# Side-chain swaps in a minibinder against an EthD domain-containing protein

The starting design is a helical minibinder of 88 residues that lies across a helix and a neighboring strand of its target, an EthD domain-containing protein. Every structure and outcome here is computed, and none has been measured in an experiment.

Target sequence: MRYDLTPATSEDPVTKIVWLLKKSDHLTTEEFQDWWLHSHAPHARKAPGLKRYVINFARQVDDLAGRPTTPCDWDGVAEQWFDDDEALNAAYSRPVSSDIRADTMAHVSRLERIIVREIDIEPIPDS

Starting binder sequence: GGYYDLLLKLLPPAVQGNAKRAFEEGNYEMIVEALELAIDKMEKEPDPEALDALAKAAQDVLKNAPKPDQRKRAQDILDEIAEIRRRQ

Modelled complex:
């Protein structure tokens, strides 16, 4: 058993939440992306204990290795990292999070969330 | 039913359309988010008829939501309603 002299790092069980968002019907994709990046995210990034925040806008490729693709039902994916479950719970506590969650509800017609255990698998580098 | 109409009125106007769709489609994550906004309003401006509607919606989530965390959030809302009622 190796003796580890380094402090605990964010590699070991970090708490990560993943949100899947479908835009409101009244928004274009461009309006939805603009809202998220320029209106919502500047406020959402202030969440207490938030360590990393990544926005993933869904996009379409017409062909994947010779196979046509179909559009995804989701318009975007948010990824947020916290040190532990306690930090996540504090950031999402009410009323701390109420205004930002109401802003989401005003622009999103469907929402799902997944709390995940992230495992990083190193690919084999090209030689 | 009719209690969903009362519940929607507790929500900001900008939220109401998406919340209505969530109730119609059974999107429990959106439903719980809507209920949590509604209970926050009831903490500030309690209304017995609206609290009854909120309780019915939370009970439906408790019975029917597929995820344990959604059911727990619904139970927490029911507990908050009981506390609000004690203060009335």
């Amino acid at each position: 058993m190796r003796y580890d002299l380094t402090p605990a790092t964010s590699e070991d069980p970090v708490t990560k939440i993943v949100w899947l968002l479908k835009k409101s019907d009244h928004l274009t994709t461009e309006e939805f992306q603009d809202w998220w990046l320029h209106s919502h995210a500047p406020h959402a990034r202030k969440a207490p204990g938030l360590k990393r925040y990544v926005i993933n806008f869904a996009r379409q490729v017409d062909d994947l290795a010779g196979r046509p693709t179909t559009p995804c039902d989701w318009d975007g994916v948010a990824e947020q990292w916290f040190d532990d479950d306690e930090a996540l719970n504090a950031a999402y506590s009410r009323p701390v999070s109420s205004d930002i969650r109401a802003d989401t509800m005003a622009h999103v017609s469907r929402l799902e969330r997944i709390i995940v255990r992230e495992i990083d698998i190193e690919p084999i580098p090209d030689s | 039913g009719g209690y969903y109409d009362l519940l929607l009125k507790l929500l900001p106007p900008a939220v109401q359309g998406n919340a209505k769709r969530a109730f119609e489609e059974g999107n429990y994550e959106m439903i719980v988010e809507a209920l949590e906004l509604a209970i926050d309003k009831m903490e500030k401006e309690p209304d017995p008829e609206a609290l009854d509607a909120l309780a019915k919606a939370a009970q439906d989530v408790l019975k029917n939501a597929p995820k344990p965390d959604q059911r727990k959030r619904a139970q927490d809302i029911l507990d908050e309603i009981a506390e609000i009622r004690r203060r009335q």

The binder's second and third helices supply most of the interface. Its V15, M30 and L37 cover a nonpolar patch made of target A102, M105, A106 and L111, while its N18 and N27 hydrogen-bond to the target backbone. Nearby, acidic binder side chains pair with target R94, R101 and R113. Each variant makes one swap in the template, meaning the best design so far, and is judged against it.

## N to L at position 18

Swapping binder N to L at position 18 makes predicted affinity fall sharply. The asparagine, on helix 2, hydrogen-bonds to target S24 and the backbone of M105, A106 and V108, and rests against V108 and S109. Leucine touches only A106. Although similar in size, it probably covers backbone groups at the end of the target helix without offering them a polar partner.

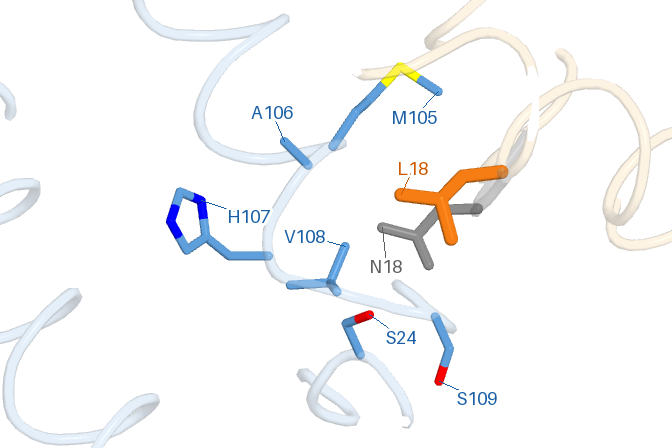
N to L at position 18, with the old side chain gray, the new one orange, and target residues including S24, M105, A106 and V108 blue. Here and below, any dashes link polar atoms that lie close in one sampled model; the text follows the consensus of the predictions, so the two can differ.

## E to F at position 29

With E to F at position 29, on binder helix 3, predicted binding is reduced. The glutamate lies along target W19, L111, E112 and R113 and forms a salt bridge with R113. Phenylalanine keeps most of those neighbors but gives up the bridge and the E112 contact, and binder K67 loses its hydrogen bond to the R113 backbone. The ring may be too bulky for the polar contacts around this strand.

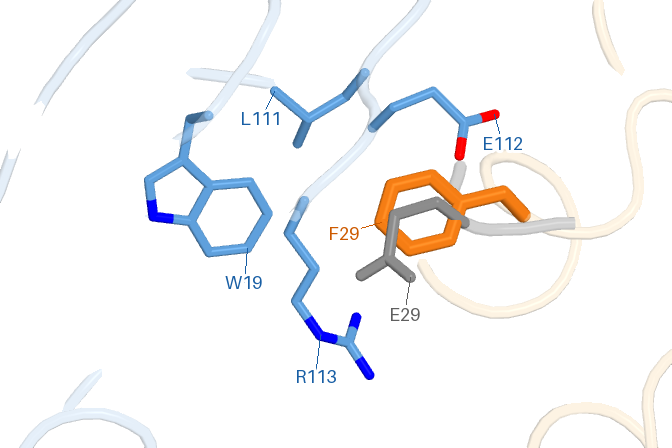
E to F at position 29, with target W19, L111, E112 and R113.

## E to T at position 80

Changing E to T at position 80, on binder helix 5, leaves predicted binding essentially unchanged. The glutamate forms a salt bridge with target R94, which the shorter threonine hardly reaches. The bridge seems dispensable, perhaps because binder D40 also pairs with that arginine.

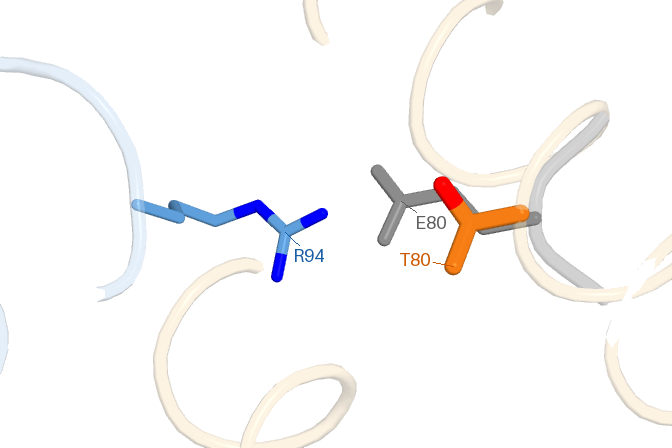
E to T at position 80, beside target R94.

## E to Q at position 80

Predicted affinity also holds about level for E to Q at position 80. Glutamine has the reach of glutamate without its charge, so the salt bridge to target R94 becomes a hydrogen bond. Binder D40 picks up contacts with target R94 and P95, to no evident benefit.

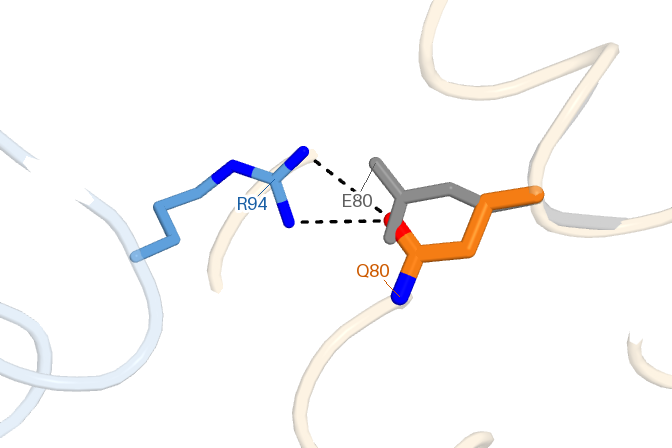
E to Q at position 80, beside target R94.

## A to N at position 19

The swap of A to N at position 19, on binder helix 2, is predicted to weaken binding greatly. Either residue only grazes target M105, so direct contact explains little. Around it, however, binder N18, R21 and M30 lose their packing against target V108, S109 and M105, respectively. The larger, polar side chain may be displacing its neighbors.

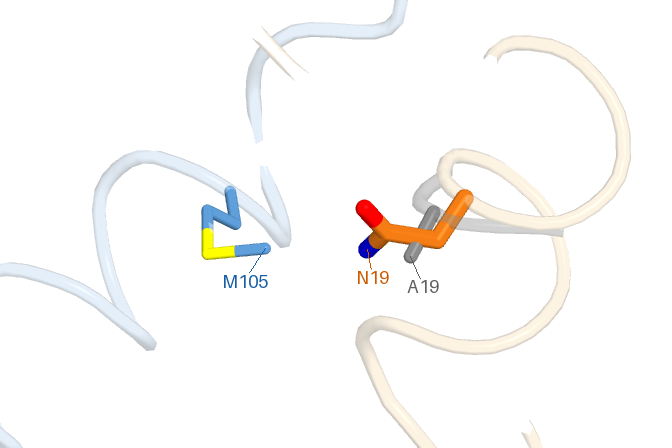
A to N at position 19, near target M105.

## A to D at position 19

Predicted affinity drops steeply with A to D at position 19. Aspartate likewise scarcely meets target M105, and the same neighboring contacts disappear, despite added packing by binder E36 and L37. Since a neutral and a charged replacement behave alike, size or polarity is a likelier cause than charge.

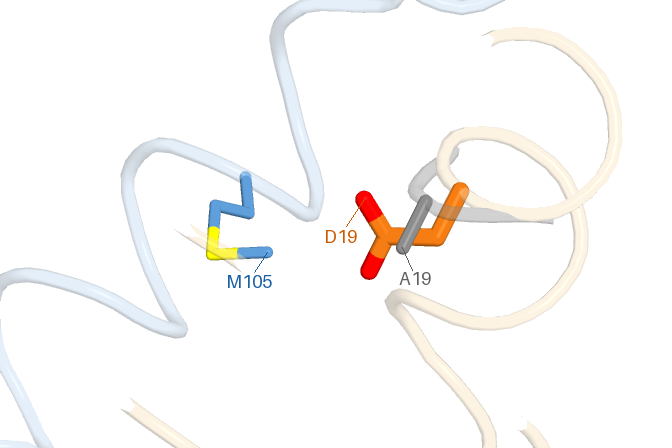
A to D at position 19, near target M105.

## E to W at position 80

Going from E to W at position 80 makes no real difference to predicted binding. The indole leans against target R94 in place of the salt bridge, and binder I39 also meets that arginine. Small, polar and aromatic replacements all fare alike here, which suggests a roomy edge of the interface. The template keeps E80.

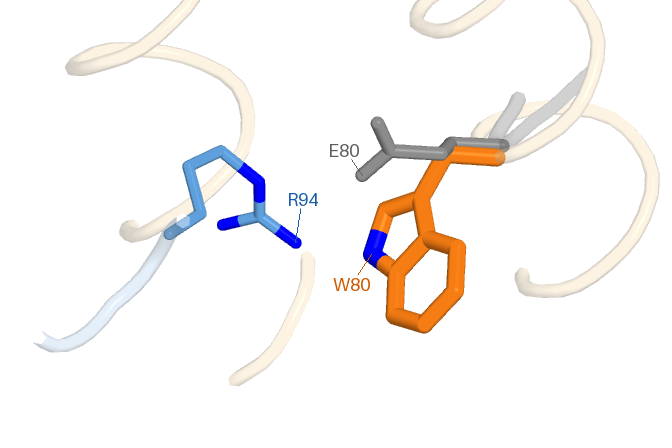
E to W at position 80, beside target R94.

## N to S at position 18

The variant with N to S at position 18 is predicted to destabilize the complex. Serine still hydrogen-bonds to the backbone of target M105 and V108, but loses the bonds to S24 and A106 and the packing against V108 and S109. A short hydroxyl side chain apparently does only part of the amide's job.

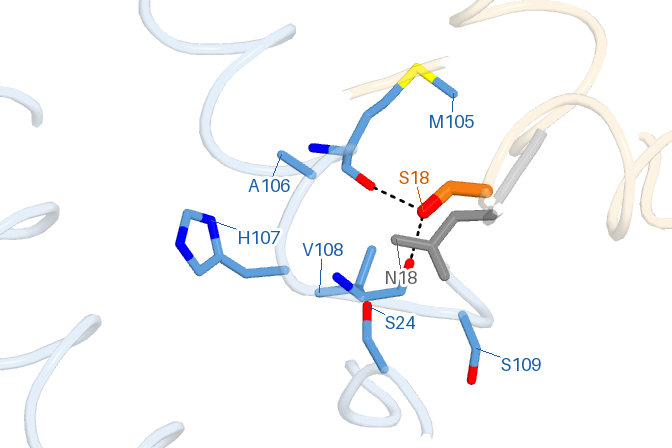
N to S at position 18, with target S24 and M105 through S109.

## N to K at position 18

Predicted affinity falls with N to K at position 18. Lysine keeps the asparagine's hydrogen-bond partners, yet no longer nestles against target V108 and S109, and binder R21 loses its packing against S109. Reaching the same partners is apparently insufficient when the side chain fits the site less closely.

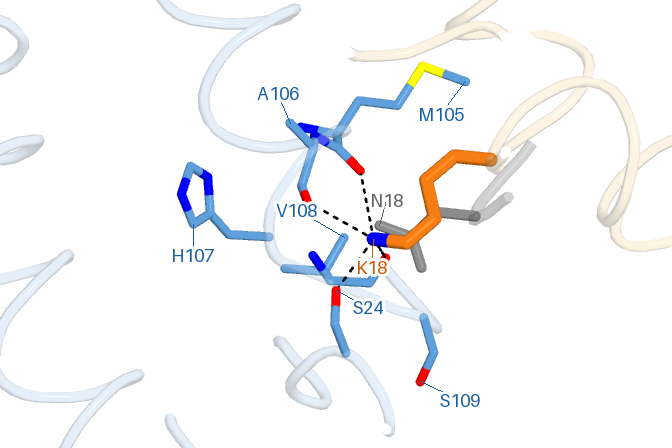
N to K at position 18, with target S24 and M105 through S109.

## E to L at position 36

The swap of E to L at position 36, on binder helix 3, is predicted to strengthen binding. The glutamate touches target R94 and forms a salt bridge with R101, whereas leucine lies against both. Binder E33 and L37 also settle against R101, and binder A34 against target M105.

Arginine offers a hydrocarbon stem as well as a charged tip. With binder E33 already answering the charge of R101, nonpolar contact may be worth more than another acid. This variant becomes the template, carrying L36 forward.

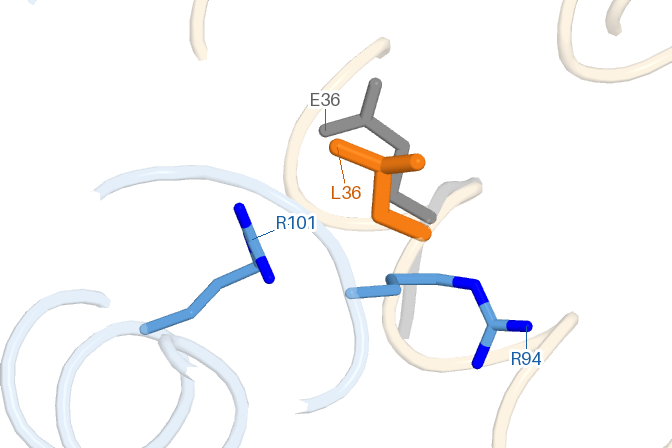
E to L at position 36, with target R94 and R101.

## L to E at position 37

On the new template, L to E at position 37 reduces predicted binding. The leucine sits against target R101 and A102. Glutamate stays in touch with A102, hydrogen-bonds to its backbone and forms a salt bridge with R101, but binder A34 parts from target M105 and binder D40 loses its hydrogen bond to target S98. The new polar contacts probably cannot repay the cost of drawing a charge out of water onto a nonpolar patch.

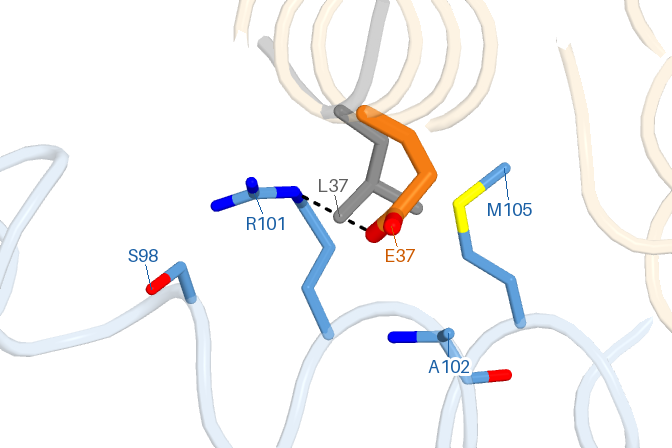
L to E at position 37, with target S98, R101, A102 and M105.

## A to W at position 34

Changing A to W at position 34, on binder helix 3, is predicted to destabilize the complex severely. Both residues contact target M105, so the much larger ring finds no new partner. Meanwhile binder V15, N18 and E33 lose their packing against target A102, V108 and R101, respectively. Tryptophan probably wedges apart surfaces that alanine lets close.

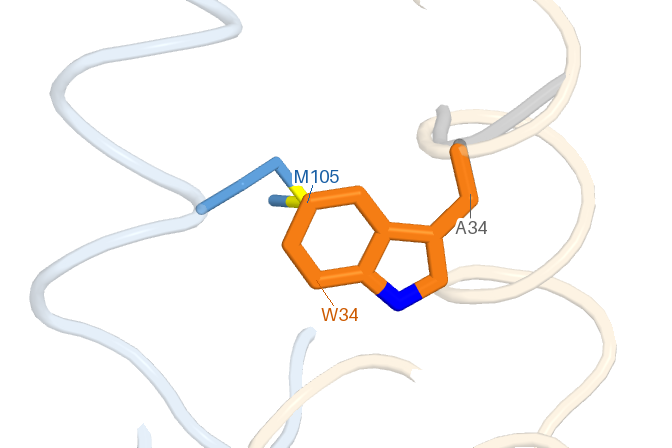
A to W at position 34, beside target M105.

## E to D at position 43

Predicted binding is about the same after E to D at position 43, farther along binder helix 3. In the template this glutamate forms a salt bridge with target R94, and aspartate preserves it. The flexible arginine can presumably accommodate either length of acid. E43 stays.

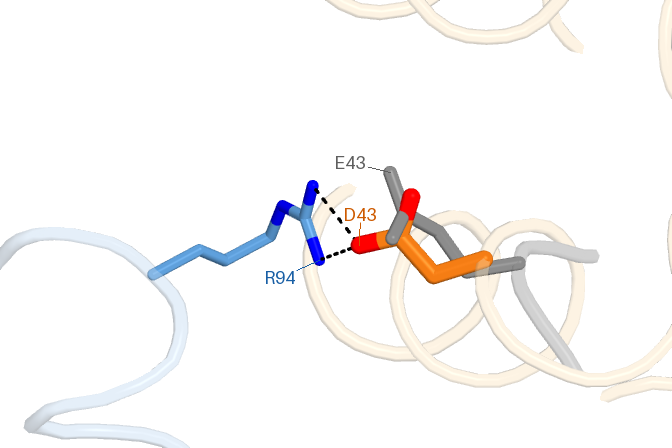
E to D at position 43, beside target R94.

## E to S at position 29

With E to S at position 29, predicted affinity holds steady. Serine gives up the packing along target L111, E112 and R113 and the salt bridge to R113, and hydrogen-bonds to E112 instead. The long glutamate thus seems to bring little net advantage, perhaps because binder D69 also pairs with R113. The swap is not kept.

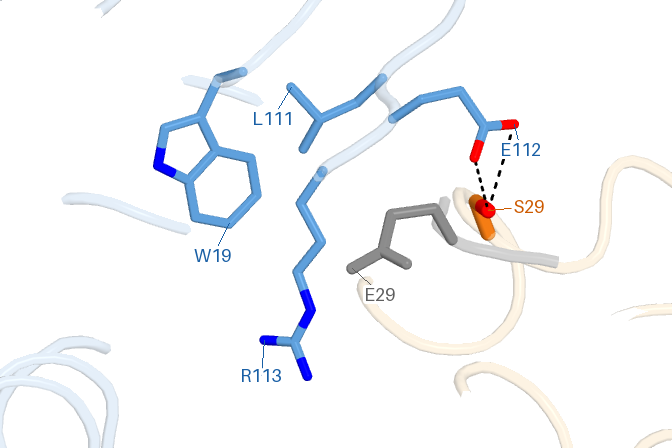
E to S at position 29, with target W19, L111, E112 and R113.

## E to D at position 29

Predicted affinity rises with E to D at position 29. Aspartate trades the salt bridge to target R113 for a hydrogen bond to that residue's backbone, which neither phenylalanine nor serine makes. A short link to the main chain may hold the strand more firmly than a pairing of flexible side chains.

The contacts explain this only partly, since aspartate also sits close to the like charge of target E112, and binder M30 loses some packing. The template now carries D29 along with L36.

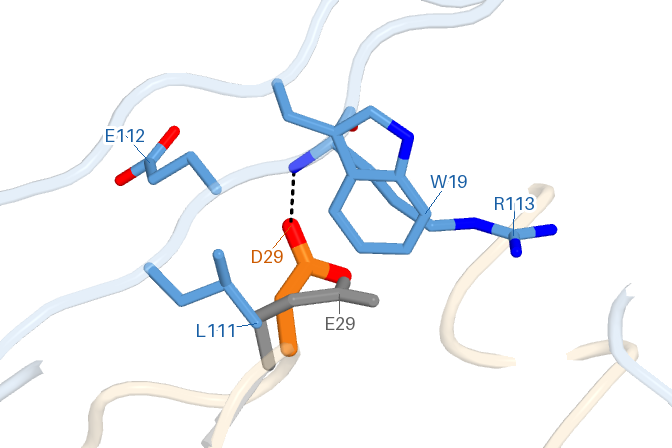
E to D at position 29, with target W19, L111, E112 and R113.

## V to L at position 15

The swap of V to L at position 15, on binder helix 2, greatly reduces predicted binding. Valine fits against target A102, M105 and A106. Leucine loses A106, and binder N18 slips from its packing against target V108. The contact changes are modest for so large an effect, but suggest that this shallow surface suits the compact, beta-branched valine.

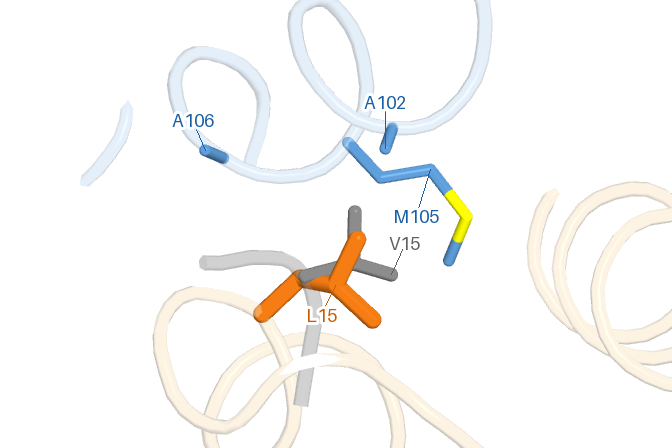
V to L at position 15, with target A102, M105 and A106.

## N to Q at position 18

Changing N to Q at position 18 is predicted to weaken binding. Glutamine keeps the hydrogen bond to target S24, but bonds to the backbone at A106 instead of M105 and V108, and loses the packing against V108 and S109. Binder N27 also lets go of the target L111 backbone. The extra methylene seems to put the same amide out of register.

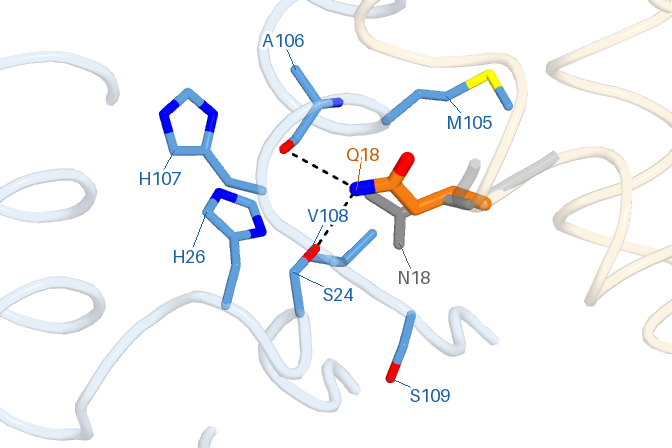
N to Q at position 18, with target S24, H26 and M105 through S109.

## R to K at position 73

Predicted binding is reduced by R to K at position 73, on binder helix 5. The arginine lies near the like charges of target R101 and R113, yet also rests against R113. Lysine only brushes target Y92 and R113, and binder L36 loses contact with target R94. Arginines can stack through their flat ends, so the packing may outweigh the repulsion.

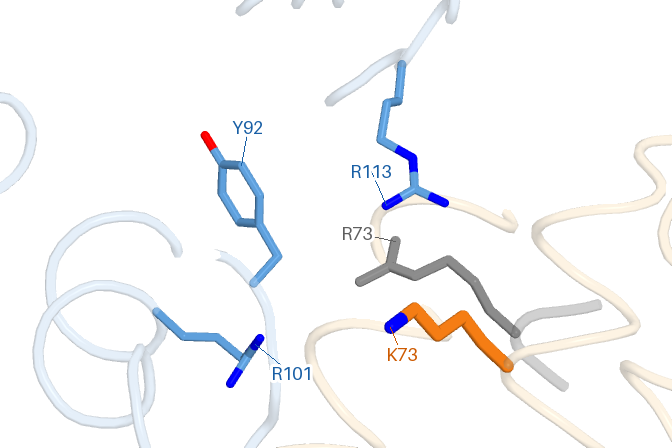
R to K at position 73, with target Y92, R101 and R113.

## E to R at position 43

With E to R at position 43, predicted affinity falls a long way. The glutamate lies against target R94 and forms a salt bridge with it, whereas arginine finds no lasting contact with the target. Packing also loosens at binder N18, R21 and D29. Given that aspartate is tolerated, repulsion from R94 is a plausible cause.

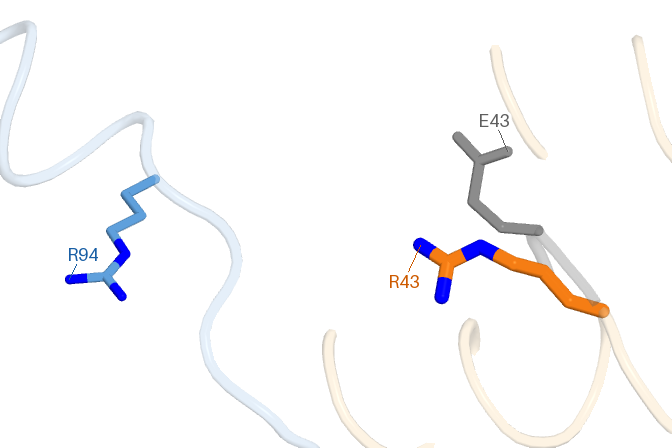
E to R at position 43, near target R94.

## The final design and what the target wants

The best design combines E to L at position 36 with E to D at position 29, and its predicted binding is much improved over the start.

Final binder sequence: GGYYDLLLKLLPPAVQGNAKRAFEEGNYDMIVEALLLAIDKMEKEPDPEALDALAKAAQDVLKNAPKPDQRKRAQDILDEIAEIRRRQ

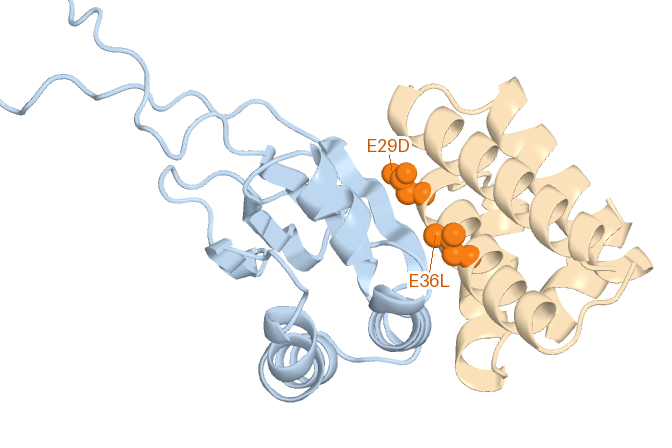
The final complex, with the target pale blue, the binder pale orange, and the changed side chains D29 and L36 as orange spheres.

The predictions favor a close, nonpolar fit over target A102, M105 and A106, with valine at binder position 15, leucine at 37, and alanine at 19 and 34. Binder M30 shares that surface but is untested. At the end of the target helix they favor asparagine at binder position 18, which combines backbone hydrogen bonds with snug packing as none of its tested replacements does.

Around the target's arginines, the modelled preferences depend on the site. They run to leucine at binder position 36 against R94 and R101, an acid at 43 facing R94, aspartate at 29 for the R113 backbone, and arginine over lysine at 73. Binder position 80 accepts varied chemistry.

The predictions argue against added bulk at binder positions 15, 29 and 34, larger polar residues at 19, an acid at 37 and a positive charge at 43. Across this surface, a side chain's computed fit is often a better guide than whether it makes a salt bridge.